# Reading a minibinder interface on a GCN5-related N-acetyltransferase

A tryptophan on a loop is the landmark of this binding site, with hydrophobic strand residues beside it and an acidic helix farther along. The target is a GCN5-related N-acetyltransferase from Desulfovibrionaceae, and its partner is a 69-residue helical minibinder.

Target sequence: MDMIINEEIRPCDVREIHIISGVAPADVENILNMAAASGLFSSDAMMSAEDMAWDSAYGDGSETHTFLQATVNESGTEKTVGFICYGRIPHWTETYELYGIAVDPEFQRLGIGSALISEMKRQVTAGTGKRIFLETGASRAYENARLFYEANEFQLENRFHKHFVPSDGGIVYRLILESQESDLQYQ

Starting binder sequence: GLEEKRRAAERELNELLDRFEDFLRELPGDVAVMLHMHRRVIHIMRRARRQGVDLRGSPPVRRAARLMQ

Predicted structure:
């Protein structure tokens, strides 16, 4: 009986990252704790994240946003270690916005944020989306977030911010999702 | 009361839209201006909803939709 170790052989599953869609009610508190721990969610953003997470948890089909969670297996239990929330911008054709992203501080630098971005890109492309926007902060507190977005192929779209709101100044990034079928037709 | 919260939220929206309309007059159709406006409108609407006020279809929200064009 002591030689049954198959369930104990997966101690390194923390590196195996799974991305799931949706939010169970039991997930909401942890999602909000990760957002708060990032230090990058203002009071208004935290309230919006809470509203969106509960809307997703009860899933009546009226919500226009999508949550993805990154999970790892930790000693036989799936644990959420990151999330991303995005949605379609009304009135704009084929355009989406990234509303928020956070990764558990103890799971930083494992590629979790990039995996969440990649799955969002796949889902937006499958829904025929062409572009994704996000807004982040201009202050030094947001420097690492800006570098993270740039490393994930977002490009600065911020021609407006210097005239509009310097202290609260939205730094806007854009990611363009290109169709490969069009490019093949010109070869 | 609830009516006072509604008036305050609509006032906040109109003040926000006044500022954005000035910017859009100088930068018509600018993507960053419109996205920033959209995000701020959404934040105000969600905050109002937590206070029991539903701003969907209200005059300032319809004004915002027109400016997004």
């Amino acid at each position: 009986m002591d030689m049954i170790i198959n369930e104990e052989i997966r101690p390194c599953d923390v590196r195996e990252i799974h991305i799931i869609s949706g939010v169970a009610p039991a997930d909401v508190e942890n999602i909000l704790n990760m957002a708060a721990a990032s230090g990058l969610f203002s009071s208004d953003a935290m309230m919006s994240a809470e509203d969106m997470a509960w809307d997703s948890a009860y899933g009546d089909g009226s919500e226009t946003h999508t949550f993805l969670q990154a999970t790892v297996n930790e000693s036989g239990t799936e644990k959420t270690v990151g999330f991303i929330c995005y949605g379609r911008i009304p009135h704009w054709t084929e355009t989406y916005e990234l509303y928020g992203i956070a990764v558990d501080p103890e799971f930083q630098r494992l590629g979790i944020g990039s995996a969440l971005i990649s799955e969002m890109k796949r889902q937006v492309t499958a829904g025929t989306g062409k572009r994704i926007f996000l807004e982040t902060g201009a202050s030094r507190a947001y420097e690492n977030a800006r570098l993270f977005y740039e490393a994930n192929e977002f490009q600065l779209e911020n021609r407006f911010h210097k005239h509009f709101v310097p202290s609260d100044g939205g730094i806007v990034y854009r990611l363009i999702l290109e169709s490969q079928e069009s490019d093949l037709q010109y070869q | 009361g609830l009516e006072e919260k509604r008036r305050a939220a609509e006032r906040e929206l109109n003040e926000l839209l006044d500022r954005f309309e000035d910017f859009l007059r100088e930068l018509p159709g600018d993507v960053a201006v419109m996205l920033h406006m959209h995000r701020r409108v959404i934040h105000i609407m969600r905050r109002a909803r937590r206070q029991g006020v539903d701003l969907r279809g209200s005059p300032p929200v319809r004004r915002a939709a027109r400016l997004m064009q």

The binder's second helix supplies most of the starting interface. Its Val31 and Met34 lie against that tryptophan, target Trp92, while its arginines pair with target Glu97, Asp168, Asp51 and Asp55. The first helix rests on target His163 and Phe164, and the third reaches target His91 and Trp92.

All structures and binding effects described here are model predictions, and experiments might show something different. Each trial makes a mutation in the reference, meaning the best design so far, and is judged against it.

## The second helix and its surroundings

Trial 1, H36E, ranks worse than the starting design. Binder His36, in the second helix, hydrogen-bonds to target Glu135 and leans on Phe164, whereas the glutamate variant cannot be placed reliably on the target. A likely reason is repulsion between the new carboxylate and target Glu135. His36 stays.

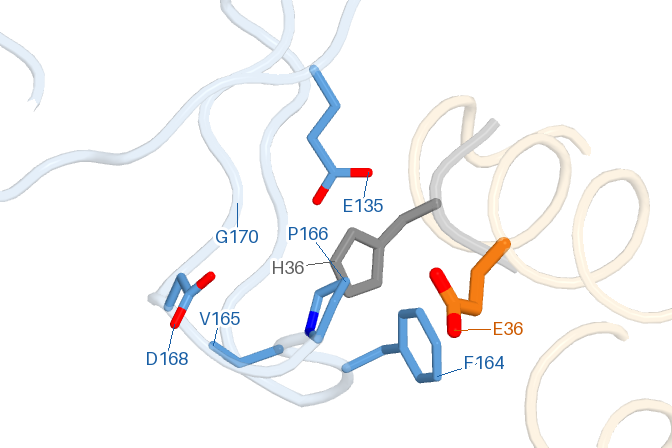
H36E near target Glu135, Phe164 and Asp168, with the old side chain in gray, the new one in orange and target residues in blue. In every panel, a dashed line is a polar contact in that particular model; the description keeps to bonds found in a majority of the models.

In trial 2, V33W underperforms in silico. Binder Val33, early in the second helix, only grazes target Phe160, and with tryptophan there is no dependable model of the complex. The large indole ring may be hard to accommodate beside this stretch of the target, so valine is kept.

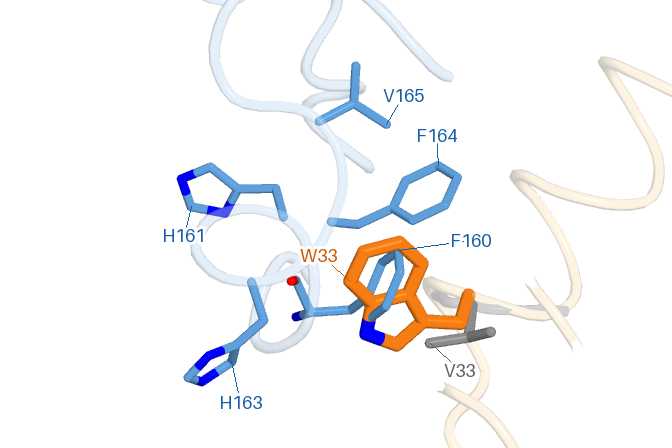
V33W laid onto the earlier design's pose, with target Phe160, His163 and Phe164.

Trial 3, R50H, ranks about level with the reference. Toward the far end of the second helix, binder Arg50 lies along target Met47 and forms a salt bridge with Asp51. Histidine gives up Met47 but still touches Asp51 and hydrogen-bonds to it, which may be an adequate substitute. A tie leaves the reference unchanged.

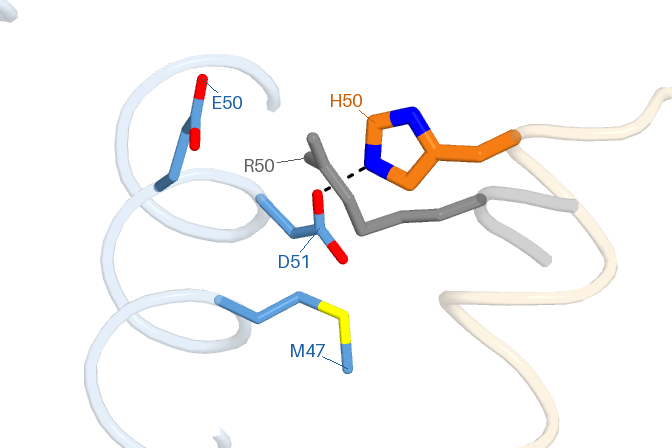
R50H beside target Met47, Glu50 and Asp51.

With D30V in trial 4, predicted affinity falls. Binder Asp30 sits in the loop before the second helix and has no lasting contact with the target, yet the valine variant has no trustworthy bound position. Contacts do not explain this. Aspartate often caps the start of a helix, which valine cannot do, so the cost may lie in the binder's own fold. Asp30 is retained.

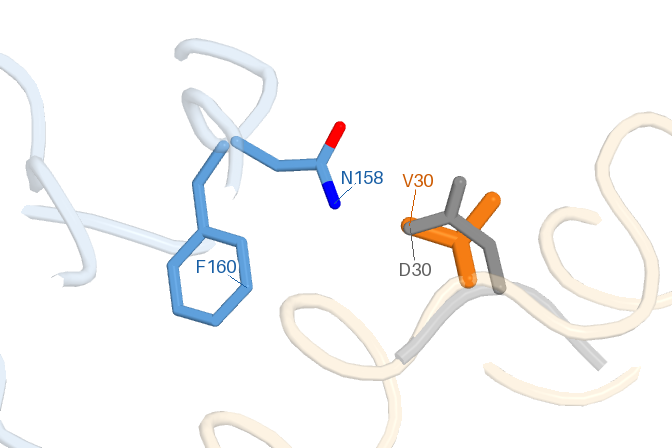
D30V with target Asn158 and Phe160.

Trial 5, F20M, leaves the ranking essentially unchanged. Binder Phe20, in the first helix, rests against target Phe164, while methionine only brushes that ring. Binder Arg39 also loses its contact with target Glu135. This particular aromatic pairing appears dispensable, but the mutation offers no advantage and is not carried forward.

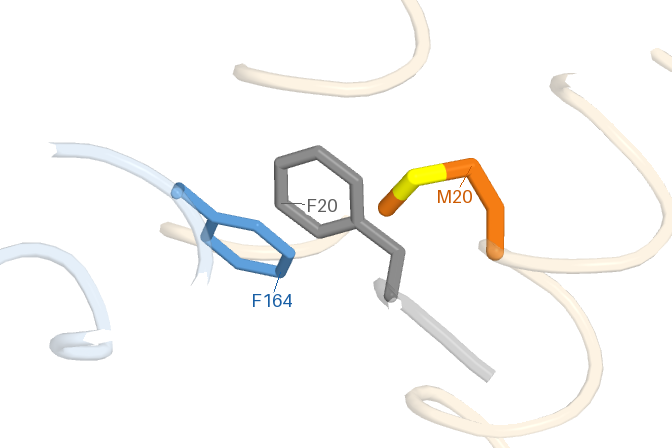
F20M next to target Phe164.

In trial 6, H36S performs on a par with the reference in silico. Serine keeps the contact with target Phe164 but loses histidine's hydrogen bond to Glu135. Elsewhere, binder Leu35 and Arg46 gain contacts with target Trp92 and Asp51, respectively, while binder His38 and Arg39 lose theirs with target Ile89 and Glu135. Read alongside trial 1, this suggests that glutamate's charge cost more than the missing histidine did. The reference keeps His36.

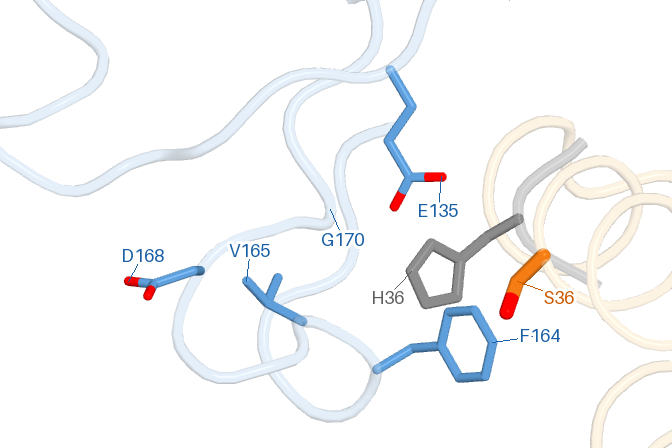
H36S among target Glu135, Phe164, Val165 and Asp168.

## The target's acidic helix and neighboring strands

Trial 7, R46Q, ranks better and becomes the reference. Binder Arg46, in the second helix, lies against target Ser48 and Met52 without forming a salt bridge. Glutamine instead hydrogen-bonds to Ser48 and touches Asp51, so its shorter, neutral side chain may fit this spot more comfortably.

The effects extend along the helix. Binder His36 reaches target Pro166, binder His38 hydrogen-bonds to target Tyr99, and binder Arg39 exchanges its contact with target Glu135 for a hydrogen bond to the backbone of Leu98. Even on an acidic surface, a positive residue is not automatically the preferred partner.

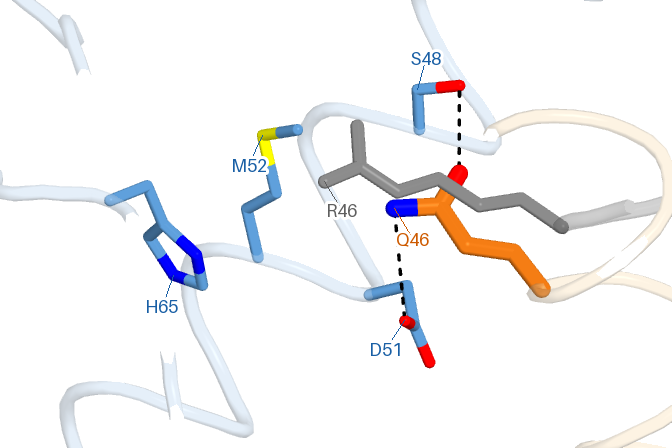
R46Q facing target Ser48, Asp51, Met52 and His65.

Predicted affinity falls with R39Q in trial 8. From the middle of the second helix, binder Arg39 forms a salt bridge with target Glu97 as well as its bond to the Leu98 backbone. The glutamine variant yields no reliable bound arrangement, probably because it lacks the charge and reach for these strand residues. The same substitution thus has opposite effects at positions 39 and 46, and Arg39 stays.

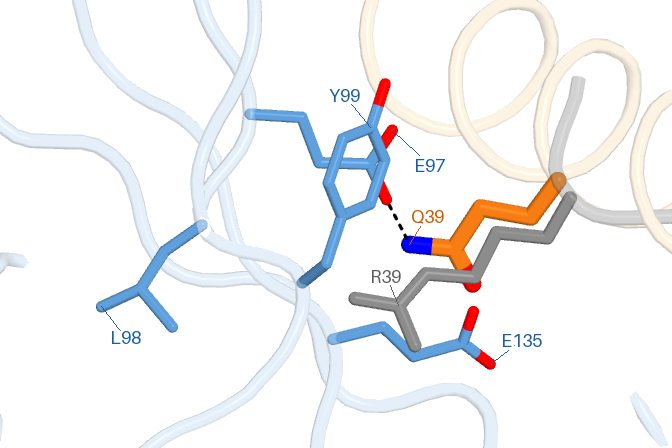
R39Q with target Glu97, Leu98, Tyr99 and Glu135.

Trial 9, H43K, ranks far worse. Binder His43, a turn farther along, sits against target Asp44, and the placement of the lysine variant is uncertain. Lysine might seem a natural partner for aspartate, so charge alone does not explain the result. A compact ring may fit against this helix in a way that a long, flexible amine cannot. Histidine remains.

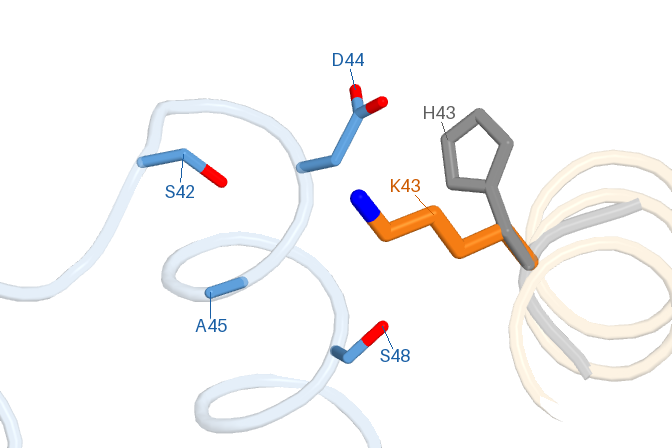
H43K laid onto the earlier design's pose, with target Ser42, Asp44, Ala45 and Ser48.

## The target's aromatic loops

In trial 10, M34Q underperforms the reference in silico. Binder Met34, in the second helix, lies against target Trp92, and no convincing complex emerges with glutamine. The two side chains are similar in length, which points to polarity as the problem: an amide is harder to strip of water and bury against an indole ring. Met34 is kept.

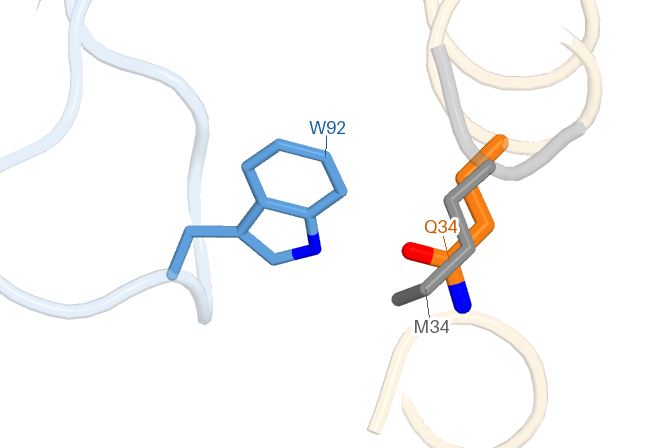
M34Q beside target Trp92.

With F23L in trial 11, predicted affinity falls sharply. Binder Phe23, in the first helix, contacts target His163 and Phe164, whereas the leucine variant cannot be positioned with confidence. In this reference, the broad aromatic face may help hold the first helix against the target's loop. Phe23 stays.

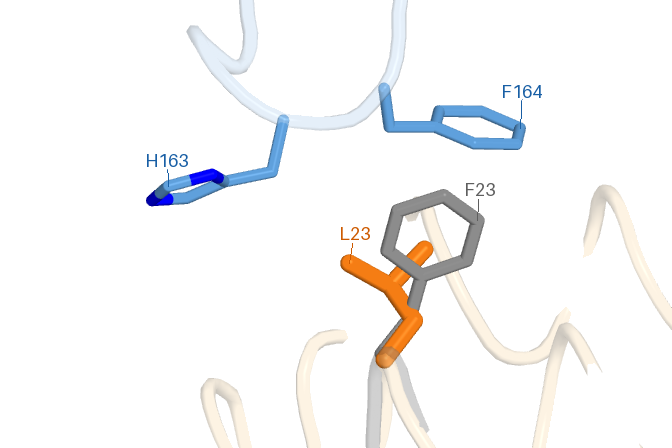
F23L laid onto the earlier design's pose, with target His163 and Phe164.

## The helix face around target Ser48 and Met52

Trial 12, Q46Y, ranks far better and is carried forward as the reference. Glutamine's hydrogen bond to target Ser48 goes, but the tyrosine spreads across Ser48, Asp51 and Met52 and hydrogen-bonds to Asp55. Nearby, binder Arg47 gains a salt bridge with target Asp44, and binder Arg50 gains one with target Glu50. A hydrogen bond from binder Arg56 to target Ser62 is lost.

A plausible reading is that the rigid ring covers this helix face better than either arginine or glutamine, and settles the neighboring arginines against their acidic partners.

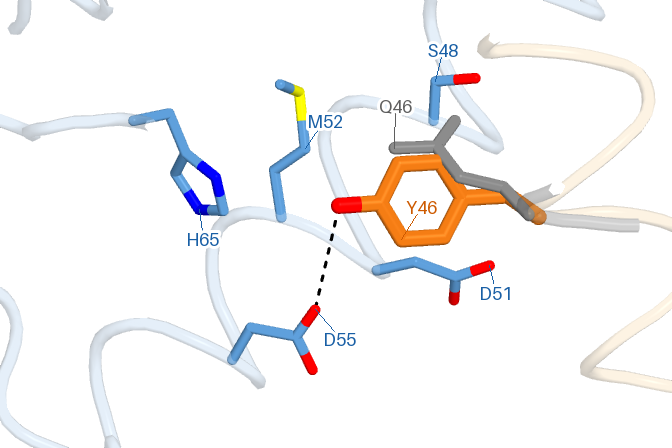
Q46Y facing target Ser48, Asp51, Met52 and Asp55.

## The hydrophobic patch and its rim

Trial 13, V33I, makes no appreciable difference to the ranking. In the current reference, binder Val33 touches target Phe164, while isoleucine makes no persistent contact with the target. That contact therefore seems to contribute little. The position accepts a modestly larger side chain, although tryptophan fared worse in an earlier reference. Valine stays.

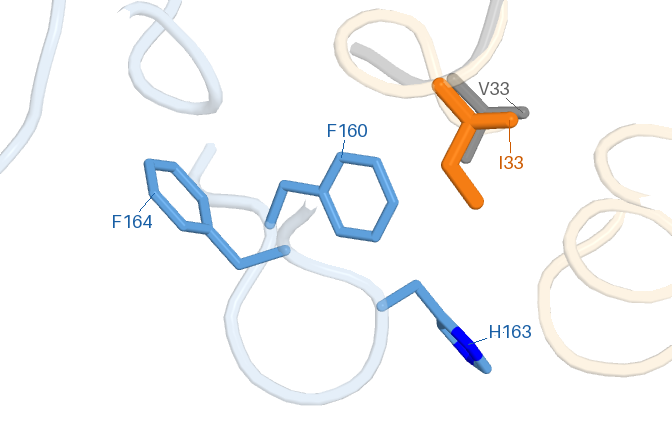
V33I near target Phe160, His163 and Phe164.

In trial 14, L35I outperforms the reference in silico and replaces it. Both side chains project from the second helix onto target Trp92, Phe133 and Val172, so the identity of their partners does not explain the gain. Isoleucine branches closer to the backbone and may seat the helix a little differently on this nonpolar patch.

Consistent with such a shift, binder Val31 gains contact with target Trp92, and binder Arg40 forms a salt bridge with target Glu135. Binder His36 leaves target Pro166, and binder Tyr46 loses its hydrogen bond to target Asp55, which suggests that the tyrosine's value does not depend on that bond.

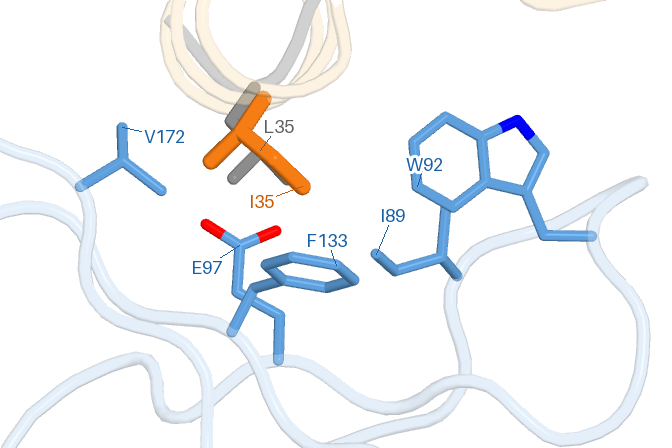
L35I among target Ile89, Trp92, Phe133 and Val172.

Predicted affinity holds about steady with A32S in trial 15. Near the start of the binder's second helix, alanine and serine both touch target Val172. Binder Glu26, Leu27 and His36 pick up contacts with target His163, His161 and Pro166, respectively, while binder Arg39 loses its hydrogen bond to the target's Leu98 backbone. These changes may offset each other, and Ala32 is retained.

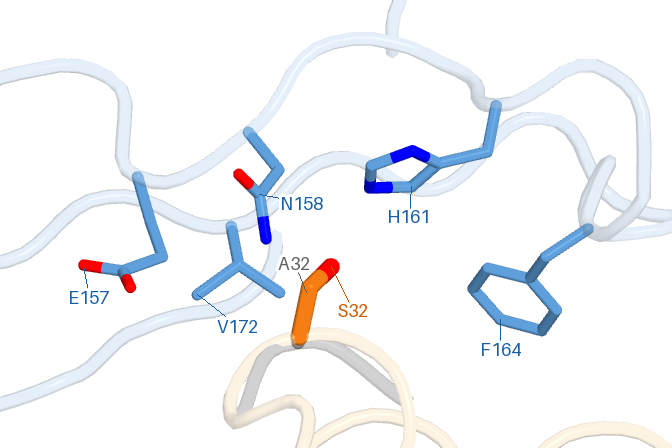
A32S with target Glu157, His161, Phe164 and Val172.

Trial 16 applies F23L to the current reference, and the two rank about the same. Leucine keeps the first helix in touch with target Phe164 but gives up phenylalanine's contact with His163. The same mutation ranked far worse in trial 11, and the reference has since acquired L35I/Q46Y. A better seated second helix may make the ring less necessary, though neither mutation can be credited alone for that tolerance. Phe23 is kept.

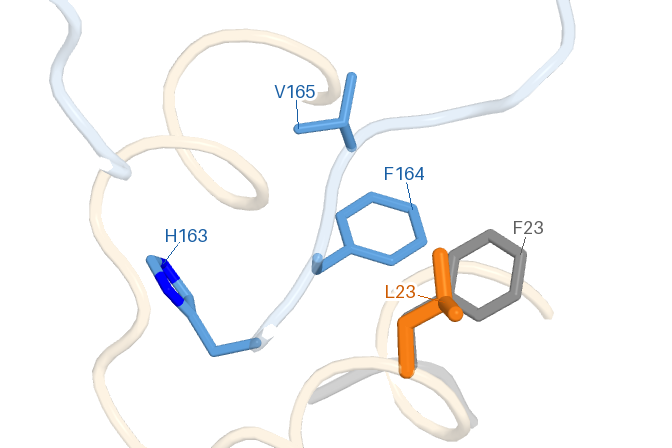
F23L beside target His163, Phe164 and Val165.

## The whole interface

The best design overall comes from trial 14. It differs from the start by L35I/R46Y, ranks far better than the start, and has a confidently predicted interface.

Final binder sequence: GLEEKRRAAERELNELLDRFEDFLRELPGDVAVMIHMHRRVIHIMYRARRQGVDLRGSPPVRRAARLMQ

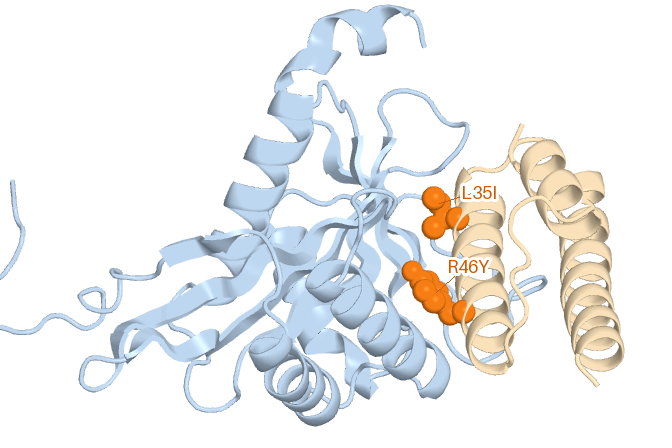
The whole final complex, with the target in pale blue, the binder in pale orange and the side chains of L35I/R46Y as orange spheres.

The predictions favor a binder whose second helix is nonpolar at one end and rich in positive charge toward the other. At the nonpolar end, binder Val31, Met34 and Ile35 gather around target Trp92, supported by Met68 from the binder's third helix. Isoleucine is preferred to leucine at position 35, and either alanine or serine serves at position 32.

In the middle, the predictions favor arginine at position 39 to pair with target Glu97, and histidine at position 43 against target Asp44, Ala45 and Ser48. At position 46, tyrosine is the best of the residues tried for covering target Ser48, Asp51 and Met52. Binder Arg40, Arg47, Arg49 and Arg50 meet the target's carboxylates, although histidine does about as well at position 50 in the starting design. On the first helix, phenylalanine is the safer choice at position 23, because tolerance for leucine depends on the rest of the interface.

The binder substitutions to avoid, according to these predictions, are glutamate at position 36 beside target Glu135, bulky tryptophan at 33, glutamine at 34 or 39, lysine at 43, and valine in place of the loop's Asp30.